Target, the ribosomal processing cysteine protease Prp from Pseudothermotoga: MIKASFASTNGHYVSFSFEGHSGLDVKGKDIVCAAVSTLAQHTARMLEKRCGAIVEKKRARLTVQIPCPSELSDFLVEELHESVEDIRSQYPRNLSVEVKVNEDRHTVVRS

Starting design, a 68-residue minibinder: MSAEELRERYSRAHRALVRFILEKGYNGASPFSEDFDDDDFNFFRELNDKLINGEITPEAFVEALARR

Backbone model:
């Protein structure tokens, strides 16, 4: 199963990660792995080049940190998140999605 | 390039990728595979750079993935 995680703070995406294997089919024939990896890589590269995101790639894991969220970075991550949810709706045994929301009910994160 | 133009090119490429992969059964190299090497990673990065820079269309981007 691929595990997708999206994290937001005060209404902005601050990170996402993908790890694991879909288990749908053998390597090179697993459409869920191919779809998620291609979309995640595409989005990660756009974020890295245009939004200052930090991309970390390891075996079976991709992590993107967004230290300075913007309207553009939120748009890119939202498109990815929606596509990942669409894939999960068709392959619920092979892909899971977790959303972590950190809120400071006051405007600033300092308390 | 304006942020609006970048959003448009990203959205076109993203939707074309989703359609191509889910409807056509694309089985290209996966960055989550144990067999995914540096050449595969660099291929994806280079292809995305061309798309971001406007050197290829979203359709050409999908075609290049299909031929890998």
């Amino acid at each position: 199963m691929i595990k997708a995680s999206f994290a937001s703070t005060n209404g902005h995406y601050v990170s996402f990660s993908f790890e694991g294997h879909s288990g749908l089919d053998v390597k090179g024939k697993d459409i869920v792995c191919a779809a998620v990896s291609t979309l995640a890589q595409h989005t990660a590269r756009m974020l890295e080049k245009r939004c200052g995101a930090i991309v970390e790639k390891k075996r079976a894991r991709l992590t993107v940190q967004i230290p300075c969220p913007s309207e553009l970075s939120d748009f890119l991550v939202e498109e990815l998140h929606e596509s990942v949810e669409d894939i999960r709706s068709q392959y619920p045994r092979n892909l899971s999605v977790e959303v972590k929301v950190n809120e400071d009910r006051h405007t600033v994160v300092r308390s | 390039m304006s942020a609006e133009e970048l959003r448009e090119r990203y959205s076109r490429a993203h939707r074309a990728l989703v359609r191509f992969i889910l409807e056509k059964g694309y089985n290209g190299a996966s960055p989550f595979s144990e067999d995914f090497d540096d050449d595969d990673f660099n291929f994806f990065r280079e292809l995305n750079d061309k798309l971001i820079n406007g050197e290829i269309t979203p359709e050409a981007f999908v075609e290049a993935l299909a031929r890998r």

The site is largely helical. The binder's first helix lies against the target's Leu39, His42, Met46 and Glu79, and its second faces the target's Arg45 and Lys49. The loop between them reaches past the target's Ser37 toward strand residues Ile2, Phe18 and Lys57. Nothing here is measured: the structures are predicted, and each effect comes from comparing modelled interfaces. Every candidate is made from and judged against the parent, the best design so far.

The first candidate combines Arg7Pro, Glu34Gln and Asp49Phe. In the parent, these three positions form salt bridges with the target's Glu71, Lys27 and Arg45, respectively, and Arg7 also rests on the target's Phe75. The set is predicted to be very harmful, leaving no reliable binding mode. Lost charge pairs and a proline inside the first helix are both plausible causes, but cannot be separated.

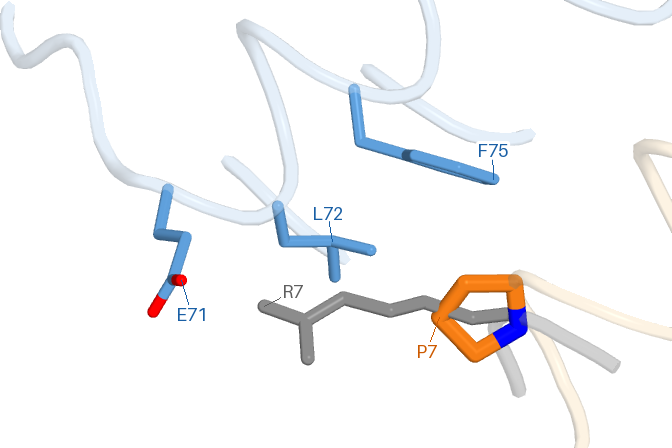
Arg7Pro beside the target's Glu71, Leu72 and Phe75, with the old side chain gray, the new one orange and target residues blue. The close-ups each come from a single predicted structure, whose polar contacts are dashed; some don't hold up in repeat predictions, and the text doesn't count them.

Phe32Arg replaces a loop ring that sits among the target's Ile2, Phe18, Val36, Ser37 and Ala60. Predicted affinity is far lower, and the binder's placement becomes uncertain. This mostly nonpolar pocket probably cannot compensate for burying a charge.

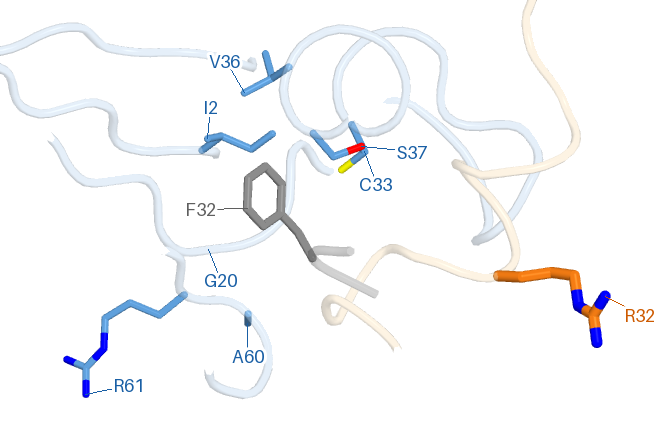
Phe32Arg, overlaid on the parent's pose, near the target's Ile2, Val36, Ser37 and Ala60.

Phe41Trp enlarges a second-helix ring that leans on the target's Lys57. The replacement is predicted to be harmless. Tryptophan keeps that contact and reaches the target's Gln41, Val55 and Leu62, so there seems to be room, but the extra packing brings no clear gain and the parent stays.

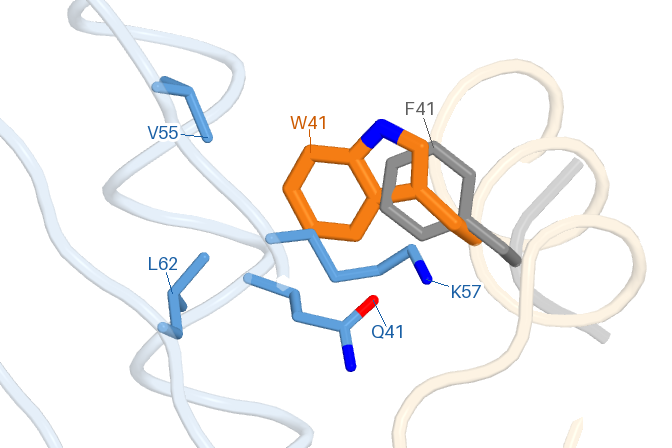
Phe41Trp with the target's Gln41, Val55, Lys57 and Leu62.

Next come Leu17Val, Phe41Met and Ile52Val together. Leu17, in the first helix, touches the target's Thr38, Leu39 and His42; Phe41 meets its Lys57; and Ile52, in the second helix, covers its Arg45, Met46 and Lys49. This candidate underperforms in silico and has no dependable pose. Trimming several hydrophobic side chains may loosen the fit, though none can be blamed individually.

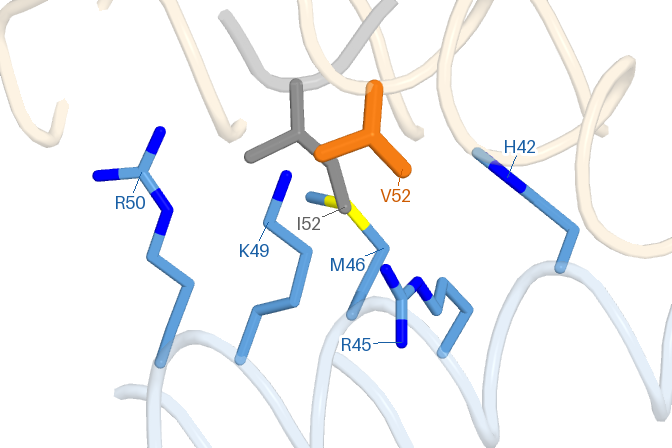
Ile52Val near the target's His42, Arg45, Met46 and Lys49.

Phe32Leu returns to the loop residue in the pocket around the target's Ile2 and Phe18. Predicted affinity is about the same, and the parent is kept. Leucine still meets the target's Ile2, Phe18 and Ser37 and adds its Arg61, though the backbone hydrogen bond to its His21 goes. Set beside arginine, this suggests that nonpolar character matters more here than aromaticity.

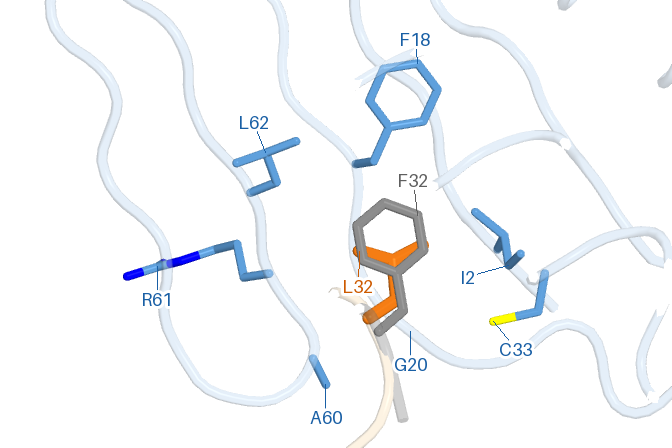
Phe32Leu among the target's Ile2, Phe18, Arg61 and Leu62.

Ile52Arg changes the residue lying across the target's Arg45, Met46 and Lys49. It is predicted to destabilize the complex, and no trustworthy arrangement emerges. Isoleucine can pack against methionine and the carbon stems of the basic residues, whereas arginine likely brings repulsion.

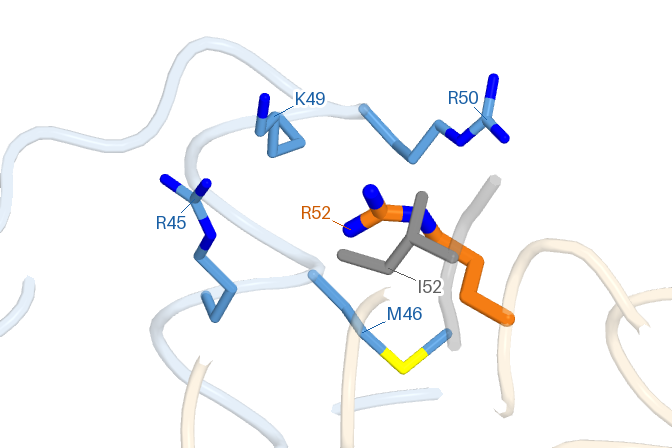
Ile52Arg facing the target's Arg45, Met46, Lys49 and Arg50.

Leu65Phe alters a third-helix residue that only grazes the target's Thr38. The candidate runs level with the parent in silico and is not adopted. The ring now rests against that threonine, apparently too peripheral a contact to matter.

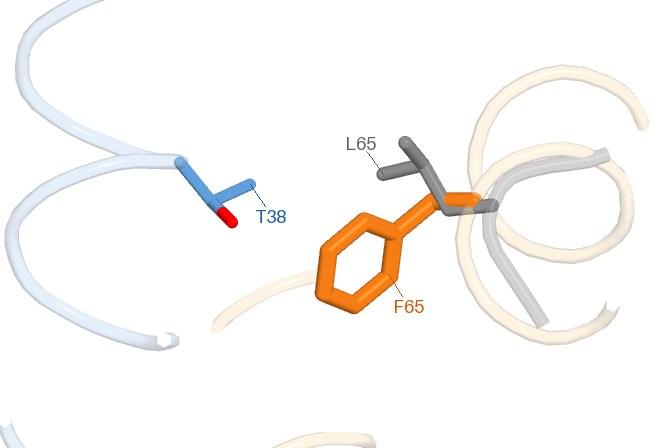
Leu65Phe next to the target's Thr38.

Phe41Met, Phe44Val and Asp49Gln all fall in the second helix, where the old residues respectively lean on the target's Lys57, brush its Thr38 and pair with its Arg45. Predicted affinity is much lower, with the docking unresolved. Two rings and a charge disappear at once, so the cause is ambiguous.

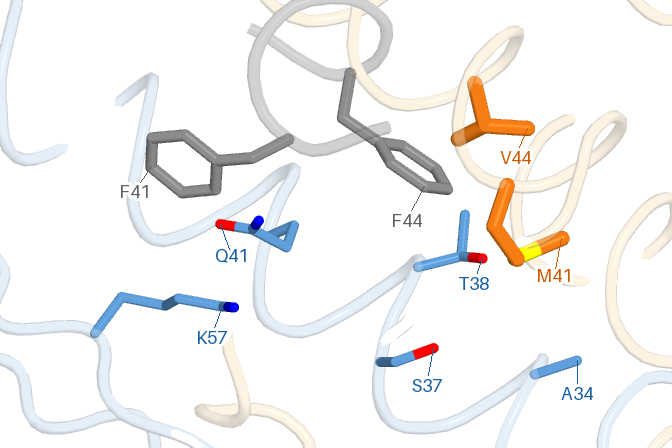
Phe41Met and Phe44Val, overlaid on the parent's pose, near the target's Thr38, Gln41 and Lys57.

Asp49Ser changes only the partner in the salt bridge with the target's Arg45. This is predicted to be harmful, and the binder finds no convincing position. A short, neutral serine presumably cannot satisfy this basic patch. Both earlier candidates that lack this acid fit that reading.

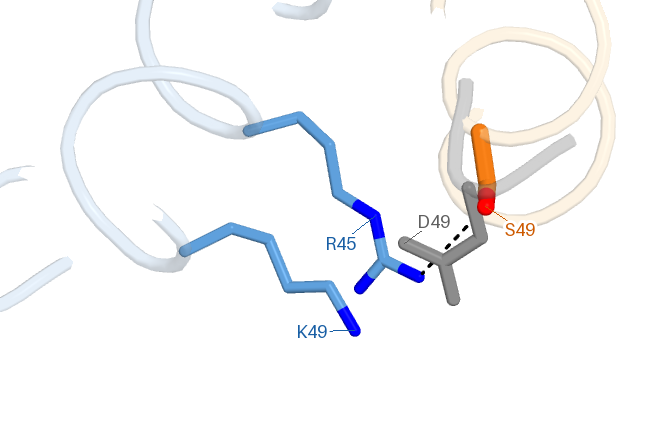
Asp49Ser with the target's Arg45 and Lys49.

His14Gly removes a first-helix side chain that packs against the target's Leu39 and Leu80 and hydrogen-bonds to its Ser83 and the backbone of its Glu79. The candidate underperforms in silico, without a well-defined complex. Glycine offers none of that packing or side-chain bonding and may also weaken the helix.

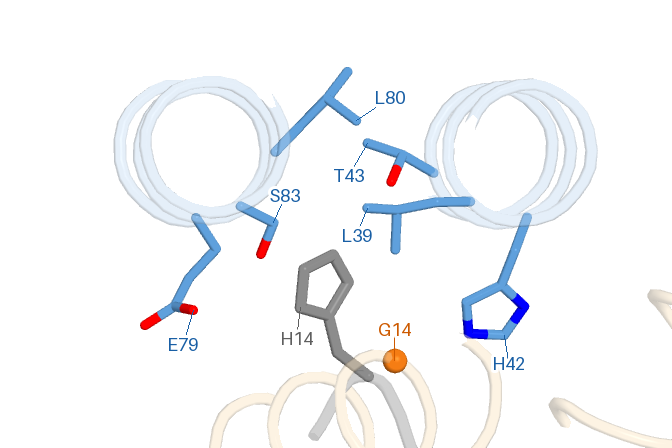
His14Gly near the target's Leu39, Glu79, Leu80 and Ser83.

Ser30Asp affects a loop residue that touches the target's Cys33 and hydrogen-bonds to its Ser37. Predicted affinity is lower, and the pose is in doubt. A larger, charged group may fit poorly where a small hydroxyl sits so close to the target helix.

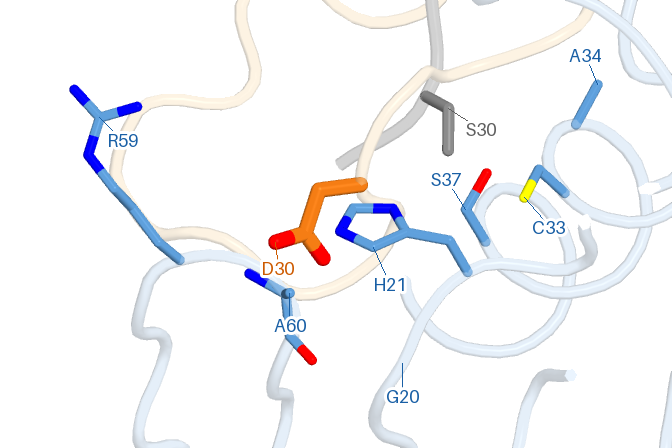
Ser30Asp, overlaid on the parent's pose, near the target's Cys33, Ala34 and Ser37.

Arg7Phe exchanges the first-helix residue that pairs with the target's Glu71 and lies on its Phe75. The replacement is predicted to destabilize the complex, whose geometry becomes unclear. A rigid, uncharged ring probably suits this partly acidic spot less well than a flexible, basic chain.

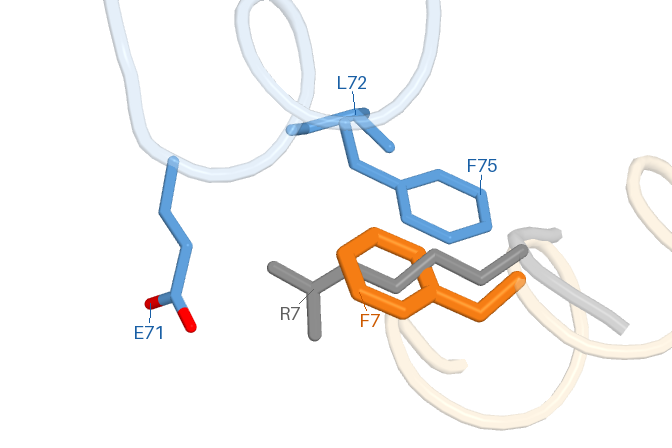
Arg7Phe with the target's Glu71, Leu72 and Phe75.

Pro31Ile replaces a loop proline that rests on the target's Ser37 and Gln41. Predicted affinity is far higher, and this candidate becomes the parent. Isoleucine keeps both contacts, reaches the target's Leu62 and forms a backbone hydrogen bond to its Ser37. Next door, the binder's Phe32 gains the target's Glu19, Gly20 and Cys33. Unlike proline, isoleucine has a backbone NH to donate, which together with its nonpolar bulk may seat the loop better.

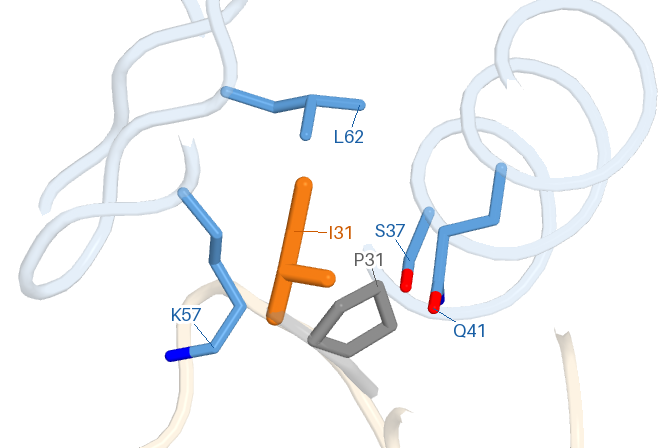
Pro31Ile beside the target's Ser37, Gln41, Lys57 and Leu62.

Gly28Ile adds a side chain where the loop just skims the target's Ala34. It is predicted to be helpful and is carried forward. Isoleucine itself only brushes the target's Ala34 and Thr38. Elsewhere, the binder's Phe36 gains a backbone hydrogen bond to the target's Lys57 and the binder's Phe61 meets the target's Thr38, while Arg7 loses its salt bridge. The benefit may be indirect, perhaps through a less flexible loop.

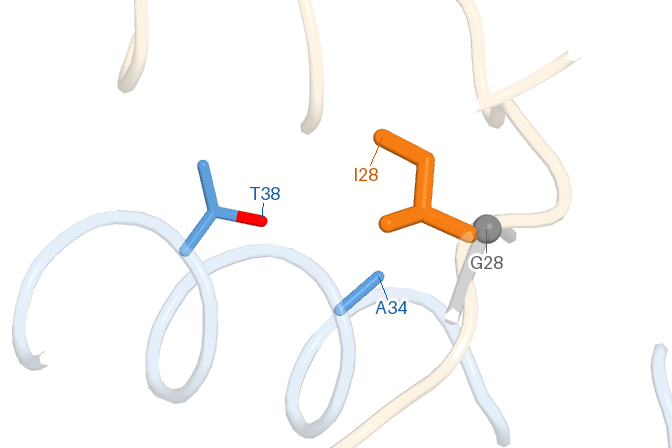
Gly28Ile near the target's Ala34 and Thr38.

Arg7Lys, Tyr10His and Asn27Gln arrive together. Arg7 now lies on the target's Leu72 and Phe75. Tyr10, in the same helix, packs against target residues including His42, Met46, Leu76 and Glu79 and hydrogen-bonds to Thr43, while Asn27 in the loop has no lasting contact. The candidate outperforms in silico and is the new parent. Lys7 restores the salt bridge to the target's Glu71, His10 hydrogen-bonds to its Thr43 and Glu79, and Gln27 hardly reaches its Gly28. The binder's Ser11 and His14 also gain bonds to the target's Glu79 and Thr43, respectively, although His14 loses its bond to the Glu79 backbone. A richer polar network is a plausible explanation, but no single replacement can take the credit.

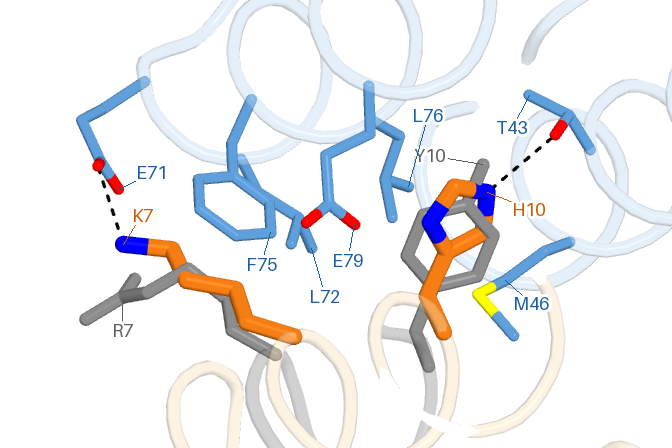
Tyr10His and Arg7Lys with the target's Thr43, Met46, Glu71, Phe75 and Glu79.

Ile28Glu puts an acid at the loop position that lightly meets the target's Ala34 and Thr38. It is predicted to destabilize the complex severely. Glutamate finds no stable partner, the new bonds from the binder's Ser11 and His14 vanish, and the binder's Leu22 leaves the target's Tyr91. The slight direct contacts do not explain so large an effect; the charge may disturb the loop and shift the first helix.

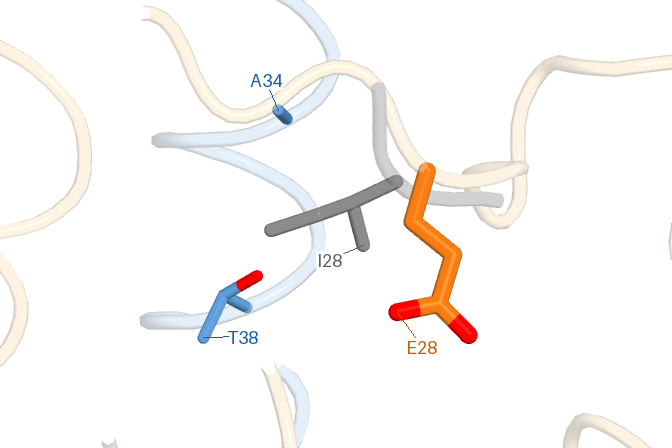
Ile28Glu near the target's Ala34 and Thr38.

Glu34Tyr changes a loop residue that hydrogen-bonds to the target's Ser22 in this parent. The replacement is predicted to be neutral and is set aside. Tyrosine bonds to the target's His21 instead and lies against its Arg59, seemingly an even trade.

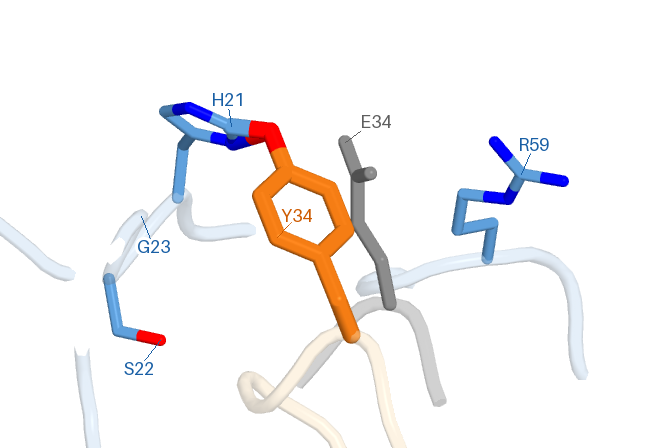
Glu34Tyr with the target's His21, Ser22, Gly23 and Arg59.

Glu34Lys reverses the charge of that same partner of the target's Ser22. Predicted affinity is essentially unchanged, so the parent stands. Lysine touches the target's Gly23, and the binder's Phe36 loses its backbone bond to the target's Lys57. Acidic, aromatic and basic residues all fit, suggesting that this position contributes little specificity.

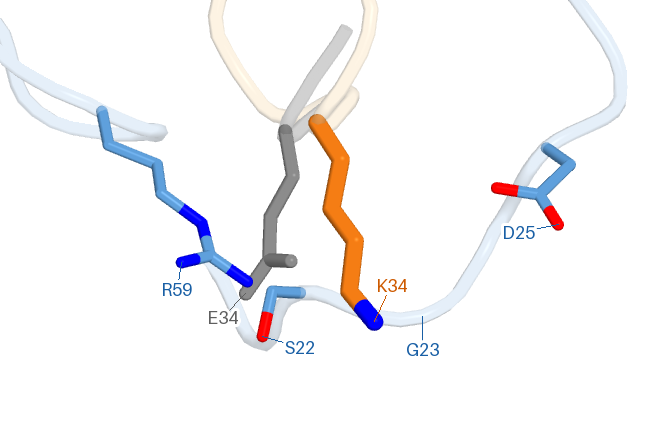
Glu34Lys near the target's Ser22, Gly23, Asp25 and Arg59.

Phe41Glu replaces the ring that now packs against the target's Lys57 and Leu62. The candidate underperforms in silico. Glutamate does form a salt bridge with that lysine, but the leucine contact goes, and the binder's Phe36 loses its hold on the lysine as well. Given that tryptophan is tolerated, broad nonpolar packing appears to be worth more here than a charge pair.

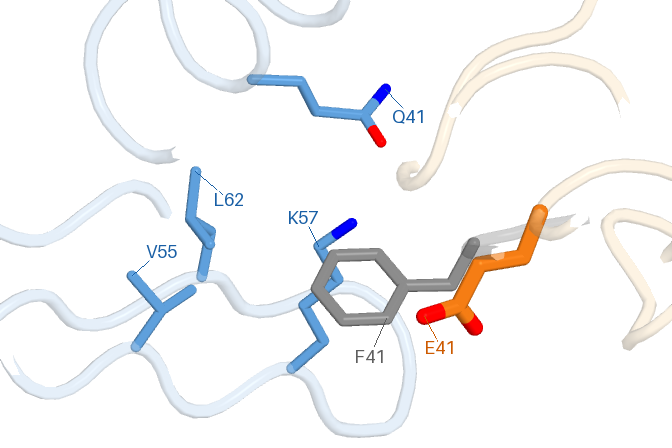
Phe41Glu with the target's Gln41, Val55, Lys57 and Leu62.

The best design carries Arg7Lys, Tyr10His, Asn27Gln, Gly28Ile and Pro31Ile. It far outperforms the starting design in silico, and its interface is confidently predicted.

Final sequence: MSAEELKERHSRAHRALVRFILEKGYQIASIFSEDFDDDDFNFFRELNDKLINGEITPEAFVEALARR

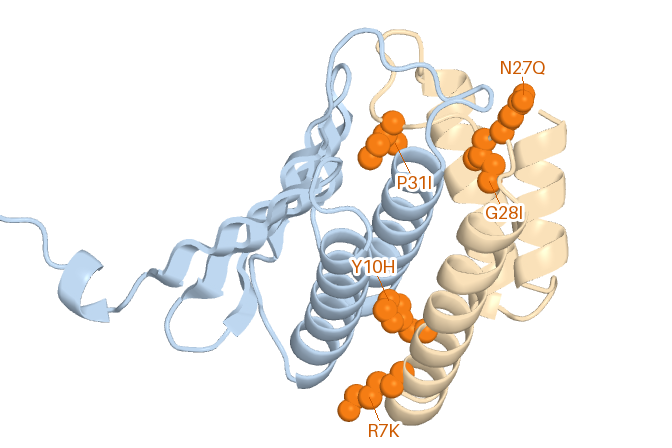
The final complex, with the target pale blue, the binder pale orange and side chains that differ from the start as orange spheres.

Against this target, the predictions favor a binder loop with a small serine at 30, a nonpolar residue with a free backbone NH at 31, and phenylalanine or leucine at 32 to fill the pocket by the target's Ile2 and Phe18. Isoleucine is preferred at 28, while 34 is permissive. On the first helix, they favor a basic residue at 7 near the target's Glu71 and histidine at 14 by its Ser83. Histidine at 10 also fits, though it is tested only in combination. On the second helix, they favor an aromatic ring at 41 against the target's Lys57 and Leu62, an acid at 49 for its Arg45 and Lys49, and isoleucine at 52 over its Met46. The modelled liabilities are arginine at binder positions 32 or 52, acids at 28, 30 or 41, phenylalanine at 7, and loss of the histidine at 14 or the charge at 49.